# Variants of a minibinder designed against 6,7-dimethyl-8-ribityllumazine synthase

The target is 6,7-dimethyl-8-ribityllumazine synthase from Bacteria candidate phyla.

Target sequence: MQENVVRGEFKPFNASTYKVGIVVAQFNRDITEAMLKSAVEKASEYQLPEKKLNIYTVPGSIEIPSILQALAKTKEYDCLVAIGCVIRGDTVHFDYVNKLVSEGTQGVSLGHNIPIGFSVLMCESKEQASARVSVGADALVAALESVKVIKEIDARHG

Starting binder sequence: MLTEEEEEEMEEAFEEFLEIADEIDEIGERMIEEYGYDPYPAKWFAWALKYLLWNRMIRPFLN

Here is the predicted structure of the unmutated complex.
Amino acid sequence: MQENVVRGEFKPFNASTYKVGIVVAQFNRDITEAMLKSAVEKASEYQLPEKKLNIYTVPGSIEIPSILQALAKTKEYDCLVAIGCVIRGDTVHFDYVNKLVSEGTQGVSLGHNIPIGFSVLMCESKEQASARVSVGADALVAALESVKVIKEIDARHG
Amino acid sequence: MLTEEEEEEMEEAFEEFLEIADEIDEIGERMIEEYGYDPYPAKWFAWALKYLLWNRMIRPFLN
């Protein structure tokens, strides 16, 4: 199956000095735990074993932006990763929850100049979400690669 | 568990929430455009108000 995002061939690099925080929603836990596992396995390829990852849990995806903000305000992290899963229910709340989560995460990232890998699945069914748990790894890579680019920019101006 | 009447009340509360959320978004954009506030603090403030309103108006009906 071909993904909708262009997959660059990112060669893992030594990110052992990067400080990474991960915020994981418990709602749809079987899916979000698989997404977290995907991210943790990928992080080890970048020399970031699980014990070096600072993992925080929240009840649902809608809590993610406020915890990301709290972590960003500490100035202790080079990047963050958001992991969650929202499945459409019987109401129209699905679209608004997704909007609130996405806009909140973007606001934290741009407002604090911190890369945030975004892997909050927004699916019509659990089956669709279960098929896409590897997005956790993709979000982790996006966050680490963004830190690398930021450091390259900083080096040029110093 | 919600009755049909309680589900209607929840939908009405959600519609009210959406109206207020739109007003909050408009205020945030006005802060940026008319008064020159930094976009990201203003957007975060608007987000925080919508999140608090969600917790007051919608979340109680989901439990």

All structures and effects described here are computed, and none is confirmed by experiment.

## Variant 1

The binder receives p.Ala48Ser in helix 2 and p.Leu62Asp in the C-terminal loop. Neither original residue has assignable contacts, since the starting design cannot be placed reliably on the target. Following these changes, the target is predicted to be bound better. Ser48 makes no consistent contact, while Asp62 rests against target Thr91 and hydrogen-bonds to the backbone of target Val92. A carboxylate can accept backbone hydrogen bonds that leucine cannot, so Asp62 may anchor the tail, although neither change is tested alone. This variant becomes the parent, the best design so far and the basis for further changes.

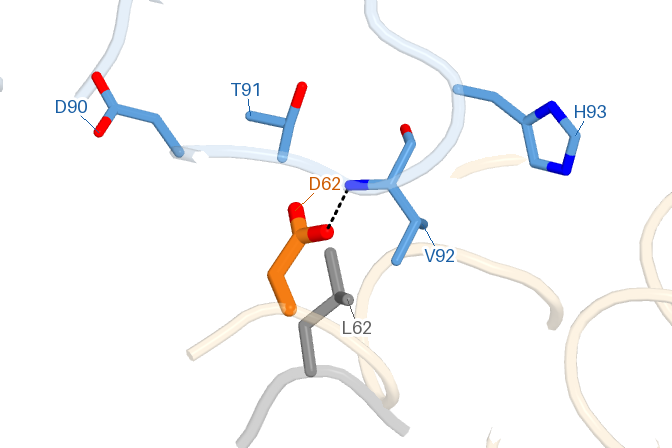
Binder p.Leu62Asp beside target Asp90, Thr91, Val92 and His93, with the old side chain gray, the new one orange and target residues blue. The close-ups each come from a single predicted structure, whose polar contacts are dashed; only those that persist from model to model count as bonds in the text.

## Variant 2

This variant combines p.Tyr40His, p.Tyr51Val and p.Asp62Leu. In helix 2, Tyr40 hydrogen-bonds to target Gln69 and lies against target Gly107, Val108, Gly111 and His112, while Tyr51 touches target Ile62 and hydrogen-bonds to target Glu63. Asp62 holds the target loop. The key point is that the combination greatly weakens the predicted interaction. No reliable pose remains, possibly because three hydrogen-bonding side chains are replaced at once. The parent stays.

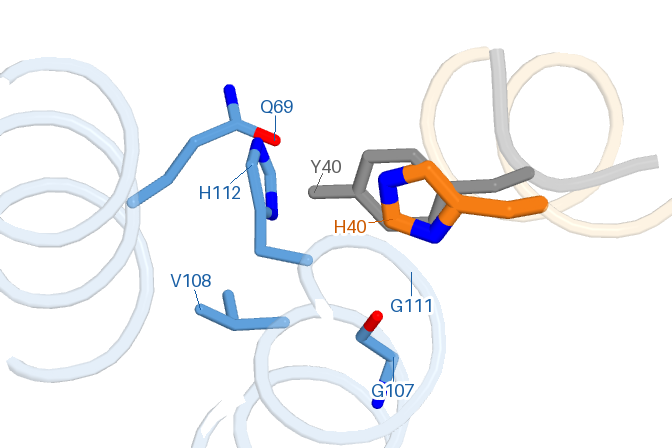
Binder p.Tyr40His near target Gln69, Val108, Gly111 and His112.

## Variant 3

The single change p.Trp54Phe alters a helix 2 residue that packs against target Ile62, Tyr96, Val97 and Leu100. Its effect on predicted binding is detrimental, and the binder's placement becomes uncertain. Phenylalanine is smaller and lacks a polar group, so it may fit this largely hydrophobic patch less specifically. The change is dropped.

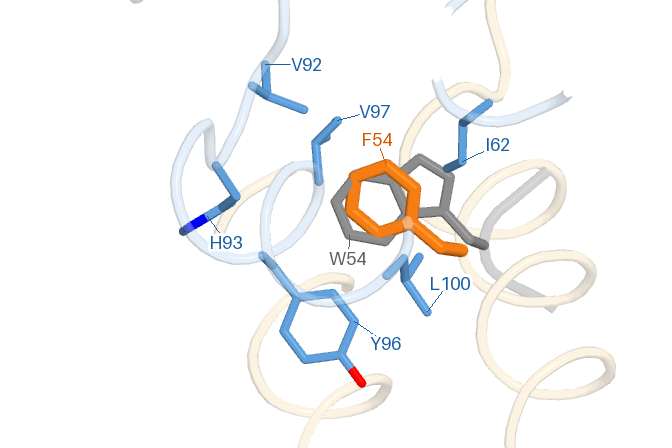
Binder p.Trp54Phe, overlaid on the parent's pose, near target Ile62, Tyr96, Val97 and Leu100.

## Variant 4

Here p.Tyr51Val and p.Trp54Tyr replace two aromatic residues that both touch target Ile62. Following these changes, the target is expected to be bound worse than by the parent. Val51 contacts target Ile62 and Leu100, and Tyr54 keeps the tryptophan's partners while adding target His93. Binder Tyr40 gains a hydrogen bond to target His112. However, the bond to target Glu63 is lost and binder Lys50 approaches the like-charged target Lys99, which may outweigh the gains. The parent is retained.

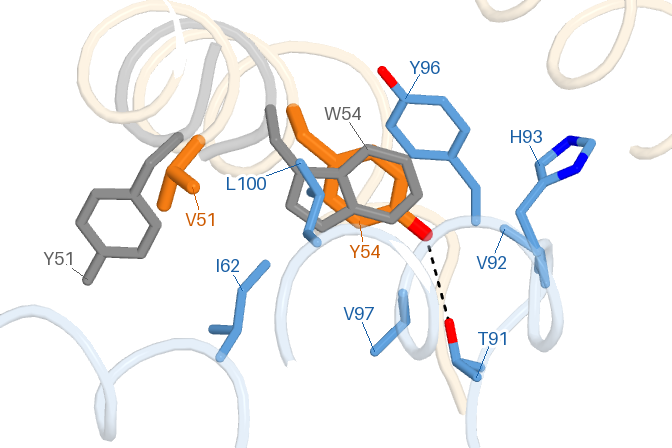
Binder p.Trp54Tyr and p.Tyr51Val near target Ile62, His93, Tyr96 and Leu100.

## Variant 5

Helix 2 receives p.Tyr40His and p.Lys43Arg. Tyr40 bridges target Gln69 and the region around target Gly111, whereas Lys43 has no regular partner. What matters about this pair is that it sharply weakens the modelled interaction. With no dependable pose, the cost cannot be divided between the smaller ring and the bulkier cation. Neither is kept.

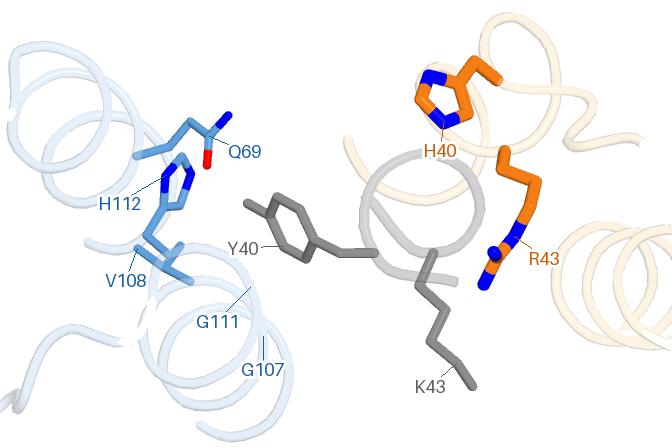
Binder p.Tyr40His and p.Lys43Arg, overlaid on the parent's pose, with target Gln69, Gly111 and His112.

## Variant 6

In helix 1, p.Phe17Leu replaces a ring that leans on target Tyr96. The effect on computed binding is unfavorable, and no clear pose emerges. Leucine remains hydrophobic but lacks a flat face, suggesting that target Tyr96 prefers an aromatic partner here. Phe17 stays.

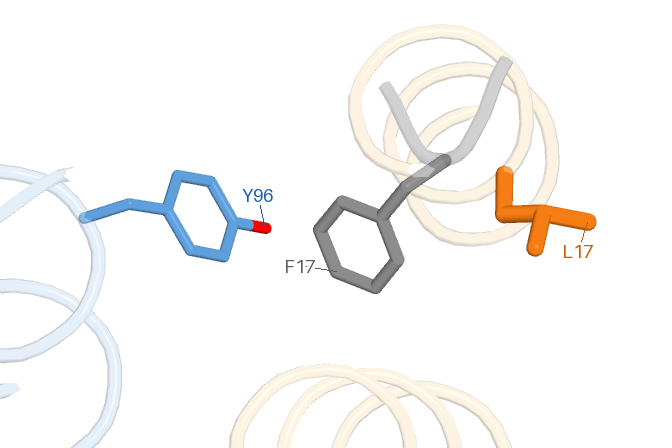
Binder p.Phe17Leu, overlaid on the parent's pose, beside target Tyr96.

## Variant 7

The change p.Ala21Thr affects a helix 1 residue that only grazes target Tyr96. Following it, the target is predicted to be bound far worse than by the parent, with no settled pose. Threonine is β-branched and less suited to helices, so it may crowd the site or distort helix 1. Ala21 is retained.

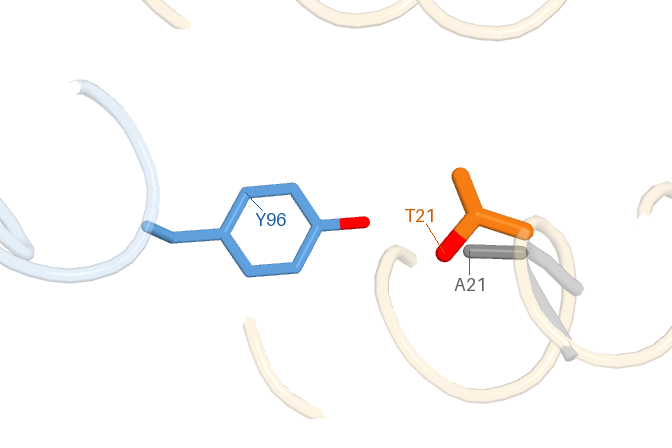
Binder p.Ala21Thr, overlaid on the parent's pose, beside target Tyr96.

## Variant 8

This variant carries p.Glu11Asp and p.Asp62Phe. Glu11 in helix 1 hydrogen-bonds to target His93, and Asp62 engages target Thr91 and Val92. The essential point is that the pair greatly weakens the predicted interaction. The binder can no longer be positioned with confidence. Aspartate has a shorter reach and phenylalanine cannot take over the backbone bond, so both polar links to this loop may fail. The parent stands.

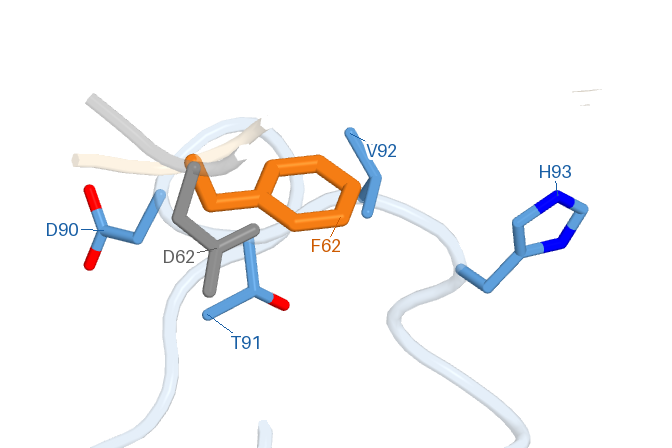
Binder p.Asp62Phe near target Asp90, Thr91, Val92 and His93.

## Variant 9

Here p.Phe17Leu is paired with p.Tyr37Val. Phe17 contacts target Tyr96, while Tyr37, in the loop between the binder's helices, has no lasting target contact. The effect on predicted binding is detrimental, and the pose is unresolved. This resembles variant 6, so losing the Phe17 ring may be sufficient explanation. Both changes are discarded.

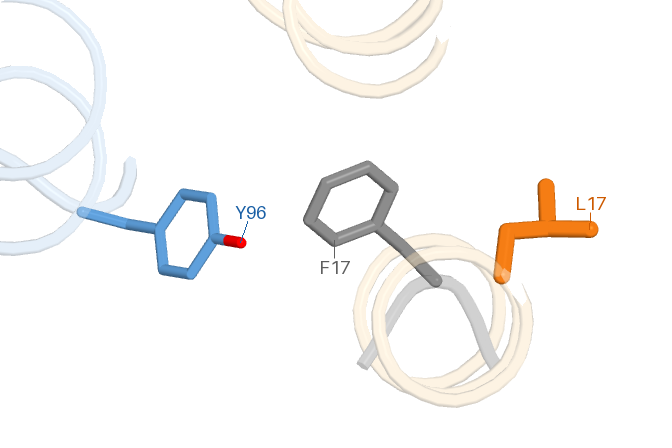
Binder p.Phe17Leu, overlaid on the parent's pose, next to target Tyr96.

## Variant 10

The changes are p.Tyr35Glu, p.Tyr40His and p.Tyr51Val. Tyr35, late in helix 1, has no steady partner, while Tyr40 and Tyr51 hydrogen-bond to target Gln69 and Glu63, respectively. Following these changes, the target is expected to be bound better than by the parent.

His40, able both to donate and to accept, hydrogen-bonds to target Gln69, His112 and the Gly107 backbone, and packs against target Gly111 and His112. Val51 keeps the contact with target Ile62, Glu35 makes none, and binder Lys50 nears target Lys99. The histidine's bonds may help, but no single change can be credited. Variant 2 shares His40 and Val51, which points to Asp62, Glu35 or both as the difference. This variant becomes the parent.

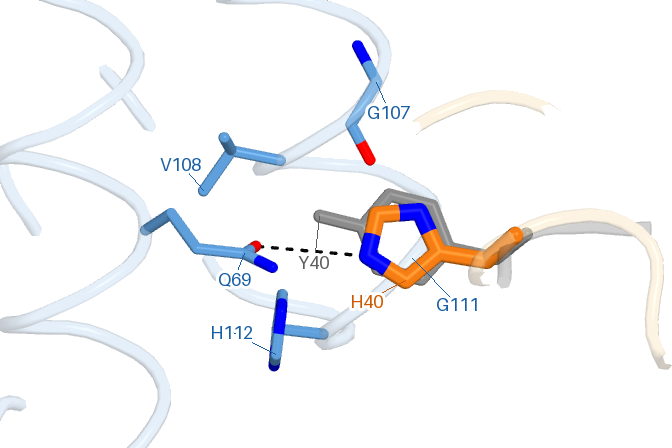
Binder p.Tyr40His with target Gln69, Gly107, Gly111 and His112.

## Variant 11

Three reversions, p.His40Tyr, p.Ser48Ala and p.Val51Tyr, accompany p.Lys43Arg. His40 bonds to the target around Gln69 and His112, Val51 touches target Ile62, and Lys43 and Ser48 lack stable contacts. The point to note is that this set severely weakens the modelled interaction, leaving no credible pose. Arg43 also appears in variant 5, making it a suspect, though it is never isolated. The parent is unchanged.

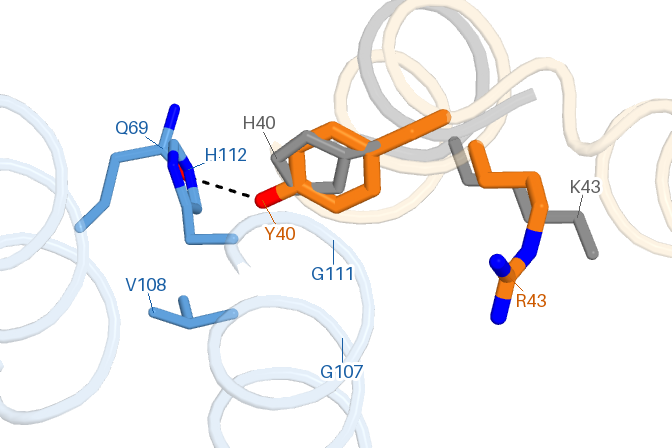
Binder p.His40Tyr and p.Lys43Arg with target Gln69, Gly111 and His112.

## Variant 12

The changes p.Glu11Ile and p.Arg59Gln alter a hydrogen bond to target His93 and a salt bridge from helix 2 to target Glu63, respectively. Their effect on predicted binding is strongly detrimental, and no pose is well defined. Isoleucine has no polar side-chain group and glutamine has no charge, so either loss could be responsible. Neither change is adopted.

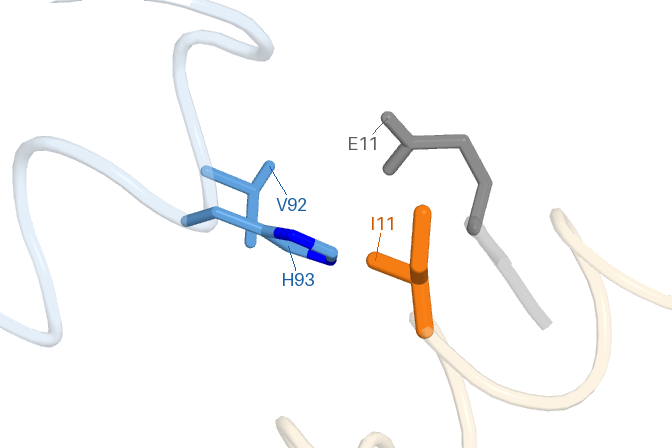
Binder p.Glu11Ile near target Val92 and His93.

## Variant 13

This variant combines p.Phe14Tyr, p.Ala21Gly and p.Trp44Gln. Phe14 packs against target His93 and Tyr96, Ala21 brushes target Tyr96, and Trp44 covers target Pro65, Ser66, Gln69 and Val108. Following these changes, the target is predicted to be bound worse than by the parent. Tyr14 keeps both partners, Gly21 loses its contact, and Gln44 offers only a hydrogen bond to target Gln69. That bond probably cannot replace the indole's broad packing, and glycine may also loosen helix 1. The parent stays.

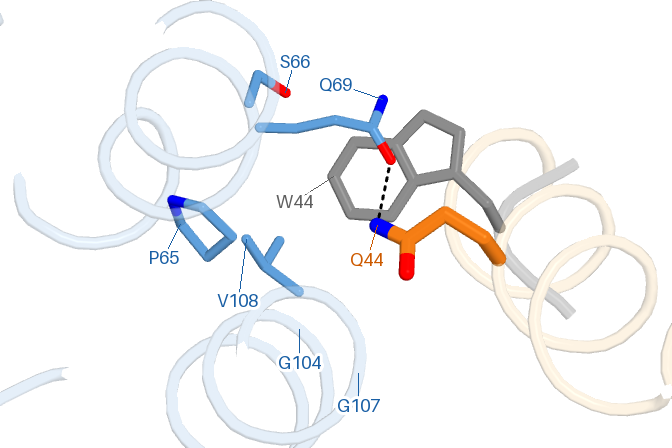
Binder p.Trp44Gln near target Pro65, Ser66, Gln69 and Val108.

## Variant 14

The changes p.Phe14Leu, p.Leu18Ile and p.Trp54Gln affect three residues that all touch target Tyr96. The main point is that together they greatly weaken the computed interaction. No trustworthy pose results, plausibly because two rings are removed and a polar amide faces target Ile62, Val97 and Leu100. None is carried forward.

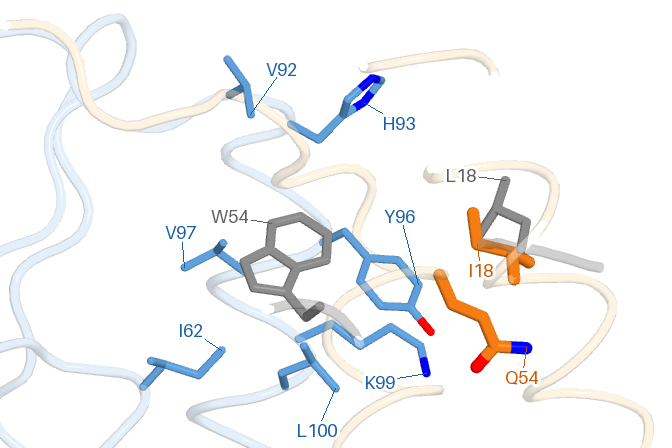
Binder p.Trp54Gln and p.Leu18Ile, overlaid on the parent's pose, near target Ile62, Tyr96 and Leu100.

## Variant 15

Here p.Met10Phe accompanies p.Asp62Leu. Met10 in helix 1 lies against target Val92 and His93, and Asp62 bonds to the same loop. The effect on predicted binding is highly unfavorable, with no reliable placement. A rigid ring may fit less well than flexible methionine. Moreover, every variant that removes Asp62 fares much worse, consistent with an anchoring role, although each carries other changes. The parent is kept.

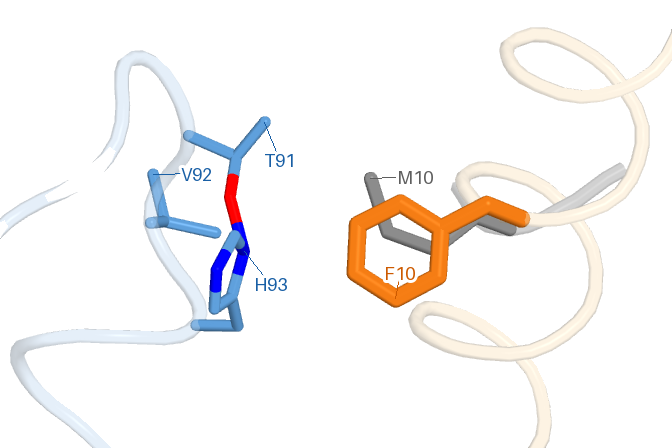
Binder p.Met10Phe near target Thr91, Val92 and His93.

## Variant 16

The lone change p.Pro41Glu lies near the start of helix 2, where proline has no persistent target contact. Following it, the target is expected to be bound better than by the parent. Glu41 has no such contact either, so the interface does not explain the gain. Glutamate may stabilize the helix's N-terminal end near His40 and Trp44. This variant becomes the parent.

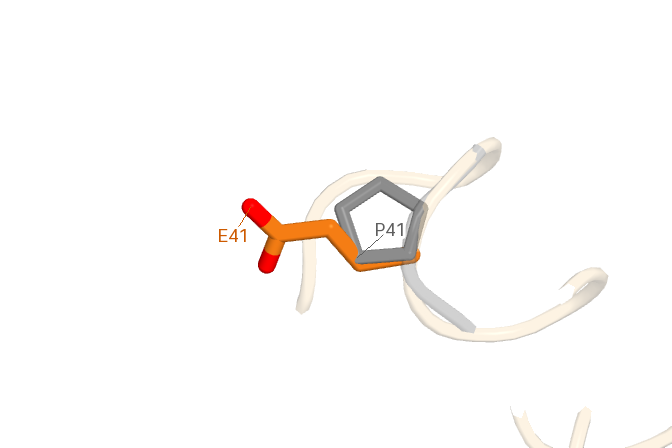
Binder p.Pro41Glu, with no target residue close enough to be drawn.

## Variant 17

This variant pairs p.Glu26Ala, at a helix 1 site without regular target contacts, with p.Trp54Tyr, on the patch formed by target Ile62, Tyr96, Val97 and Leu100. The notable point is that the pair leaves the predicted interaction about the same. Ala26 has no partner, while Tyr54 preserves the packing and hydrogen-bonds to target Thr91. Binder Val51 reaches target Leu100, but binder Glu11 loses its bond to target His93, so gains and losses may cancel. The parent stands.

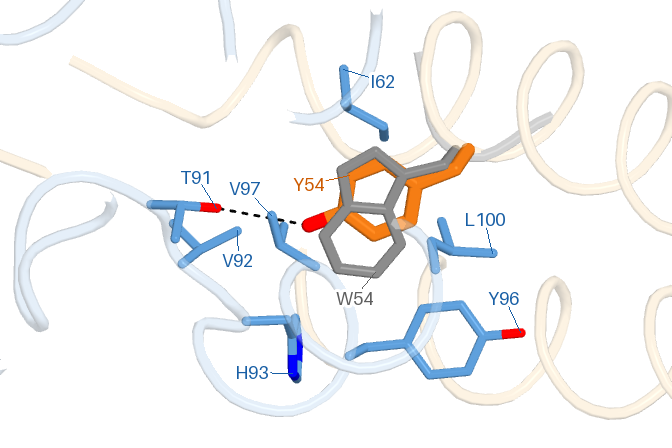
Binder p.Trp54Tyr near target Ile62, Thr91, Tyr96 and Leu100.

## Variant 18

The changes are p.Met1Gly at the N-terminus and p.Phe45Tyr, p.Leu52Ala and p.Trp54Tyr in helix 2. Of the original residues, only Trp54 consistently touches the target, on the patch around Tyr96. The effect on predicted binding is favorable. Tyr54 retains that patch and adds target His93, binder Val51 gains target Leu100, and the other new residues make no steady contact. Because Tyr54 also occurs in a worse and a neutral variant, the gain probably depends on context, perhaps on how the binder's helices pack. This variant becomes the parent.

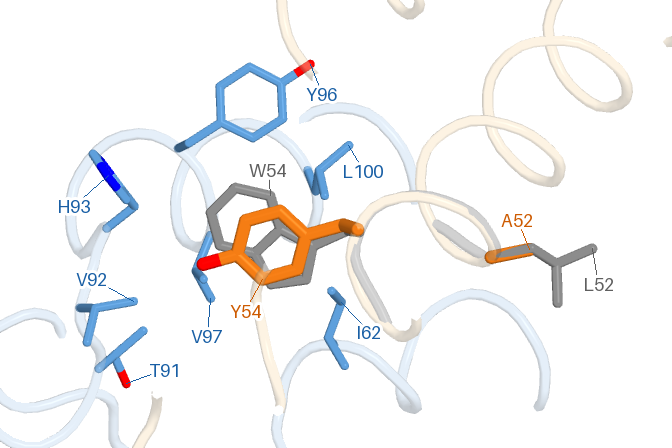
Binder p.Trp54Tyr and p.Leu52Ala with target Ile62, His93, Tyr96 and Leu100.

## Variant 19

The changes p.Leu18Phe and p.Val51Ala affect contacts with target Tyr96 and with target Ile62 and Leu100, respectively. Following them, the target is predicted to be bound worse than by the parent. Phe18 touches target His93 and Tyr96, but Ala51 only skims target Leu100. Binder Phe14 shifts from target Tyr96 to Val92, binder Met10 leaves target His93, and binder Asn63 loses its backbone bond to target Asp90. New contacts from binder Tyr54 to target Thr91 and binder Arg59 to target Ile62 apparently do not compensate. The larger ring may displace helix 1 while alanine leaves a gap. Neither is kept.

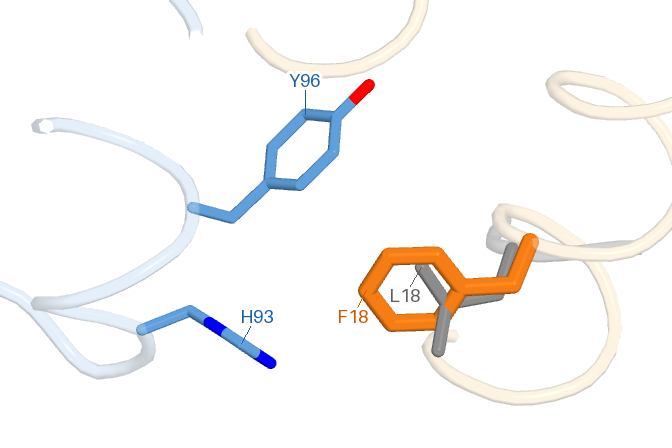
Binder p.Leu18Phe beside target His93 and Tyr96.

## Final design and target preferences

Variant 18 is the best overall and accumulates the changes of variants 1, 10, 16 and 18. It has a confidently modelled interface and is predicted to bind far better than the starting design.

Final binder sequence: GLTEEEEEEMEEAFEEFLEIADEIDEIGERMIEEEGYDPHEAKWYAWSLKVALYNRMIRPFDN

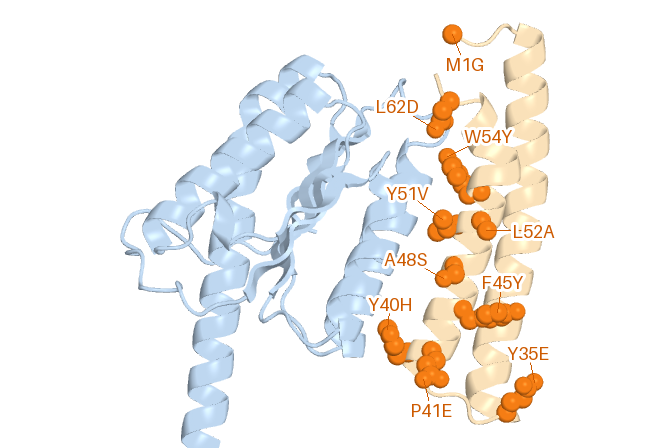
The final complex, with the target pale blue, the binder pale orange and side chains that differ from the start as orange spheres.

The predictions favor a hydrophobic, largely aromatic center. Binder Phe14, Phe17, Leu18 and Tyr54 surround target Tyr96, while binder Val51 and Tyr54 cover target Ile62 and Leu100. Position 54 accommodates tryptophan or, in a suitable context, tyrosine. Binder Trp44 and Trp47 spread over the surface around target Pro65, with Trp47 also bonding to the target Leu100 backbone. Binder His40 lies against target Gly111.

At the edges, the predictions favor matched polar groups: binder Asp62 for the target Val92 backbone, binder Arg59 for target Glu63, and the binder Asn63 backbone for target Asp90. Binder Met10 and Phe61 add packing on target Val92.

Single changes argue against leucine at binder position 17, threonine at 21 and phenylalanine at 54, and for glutamate at 41. With less certainty, combined changes suggest avoiding hydrophobic residues at 62, arginine at 43, glutamine at 44 or 54, alanine at 51, and replacement of Glu11 or Arg59.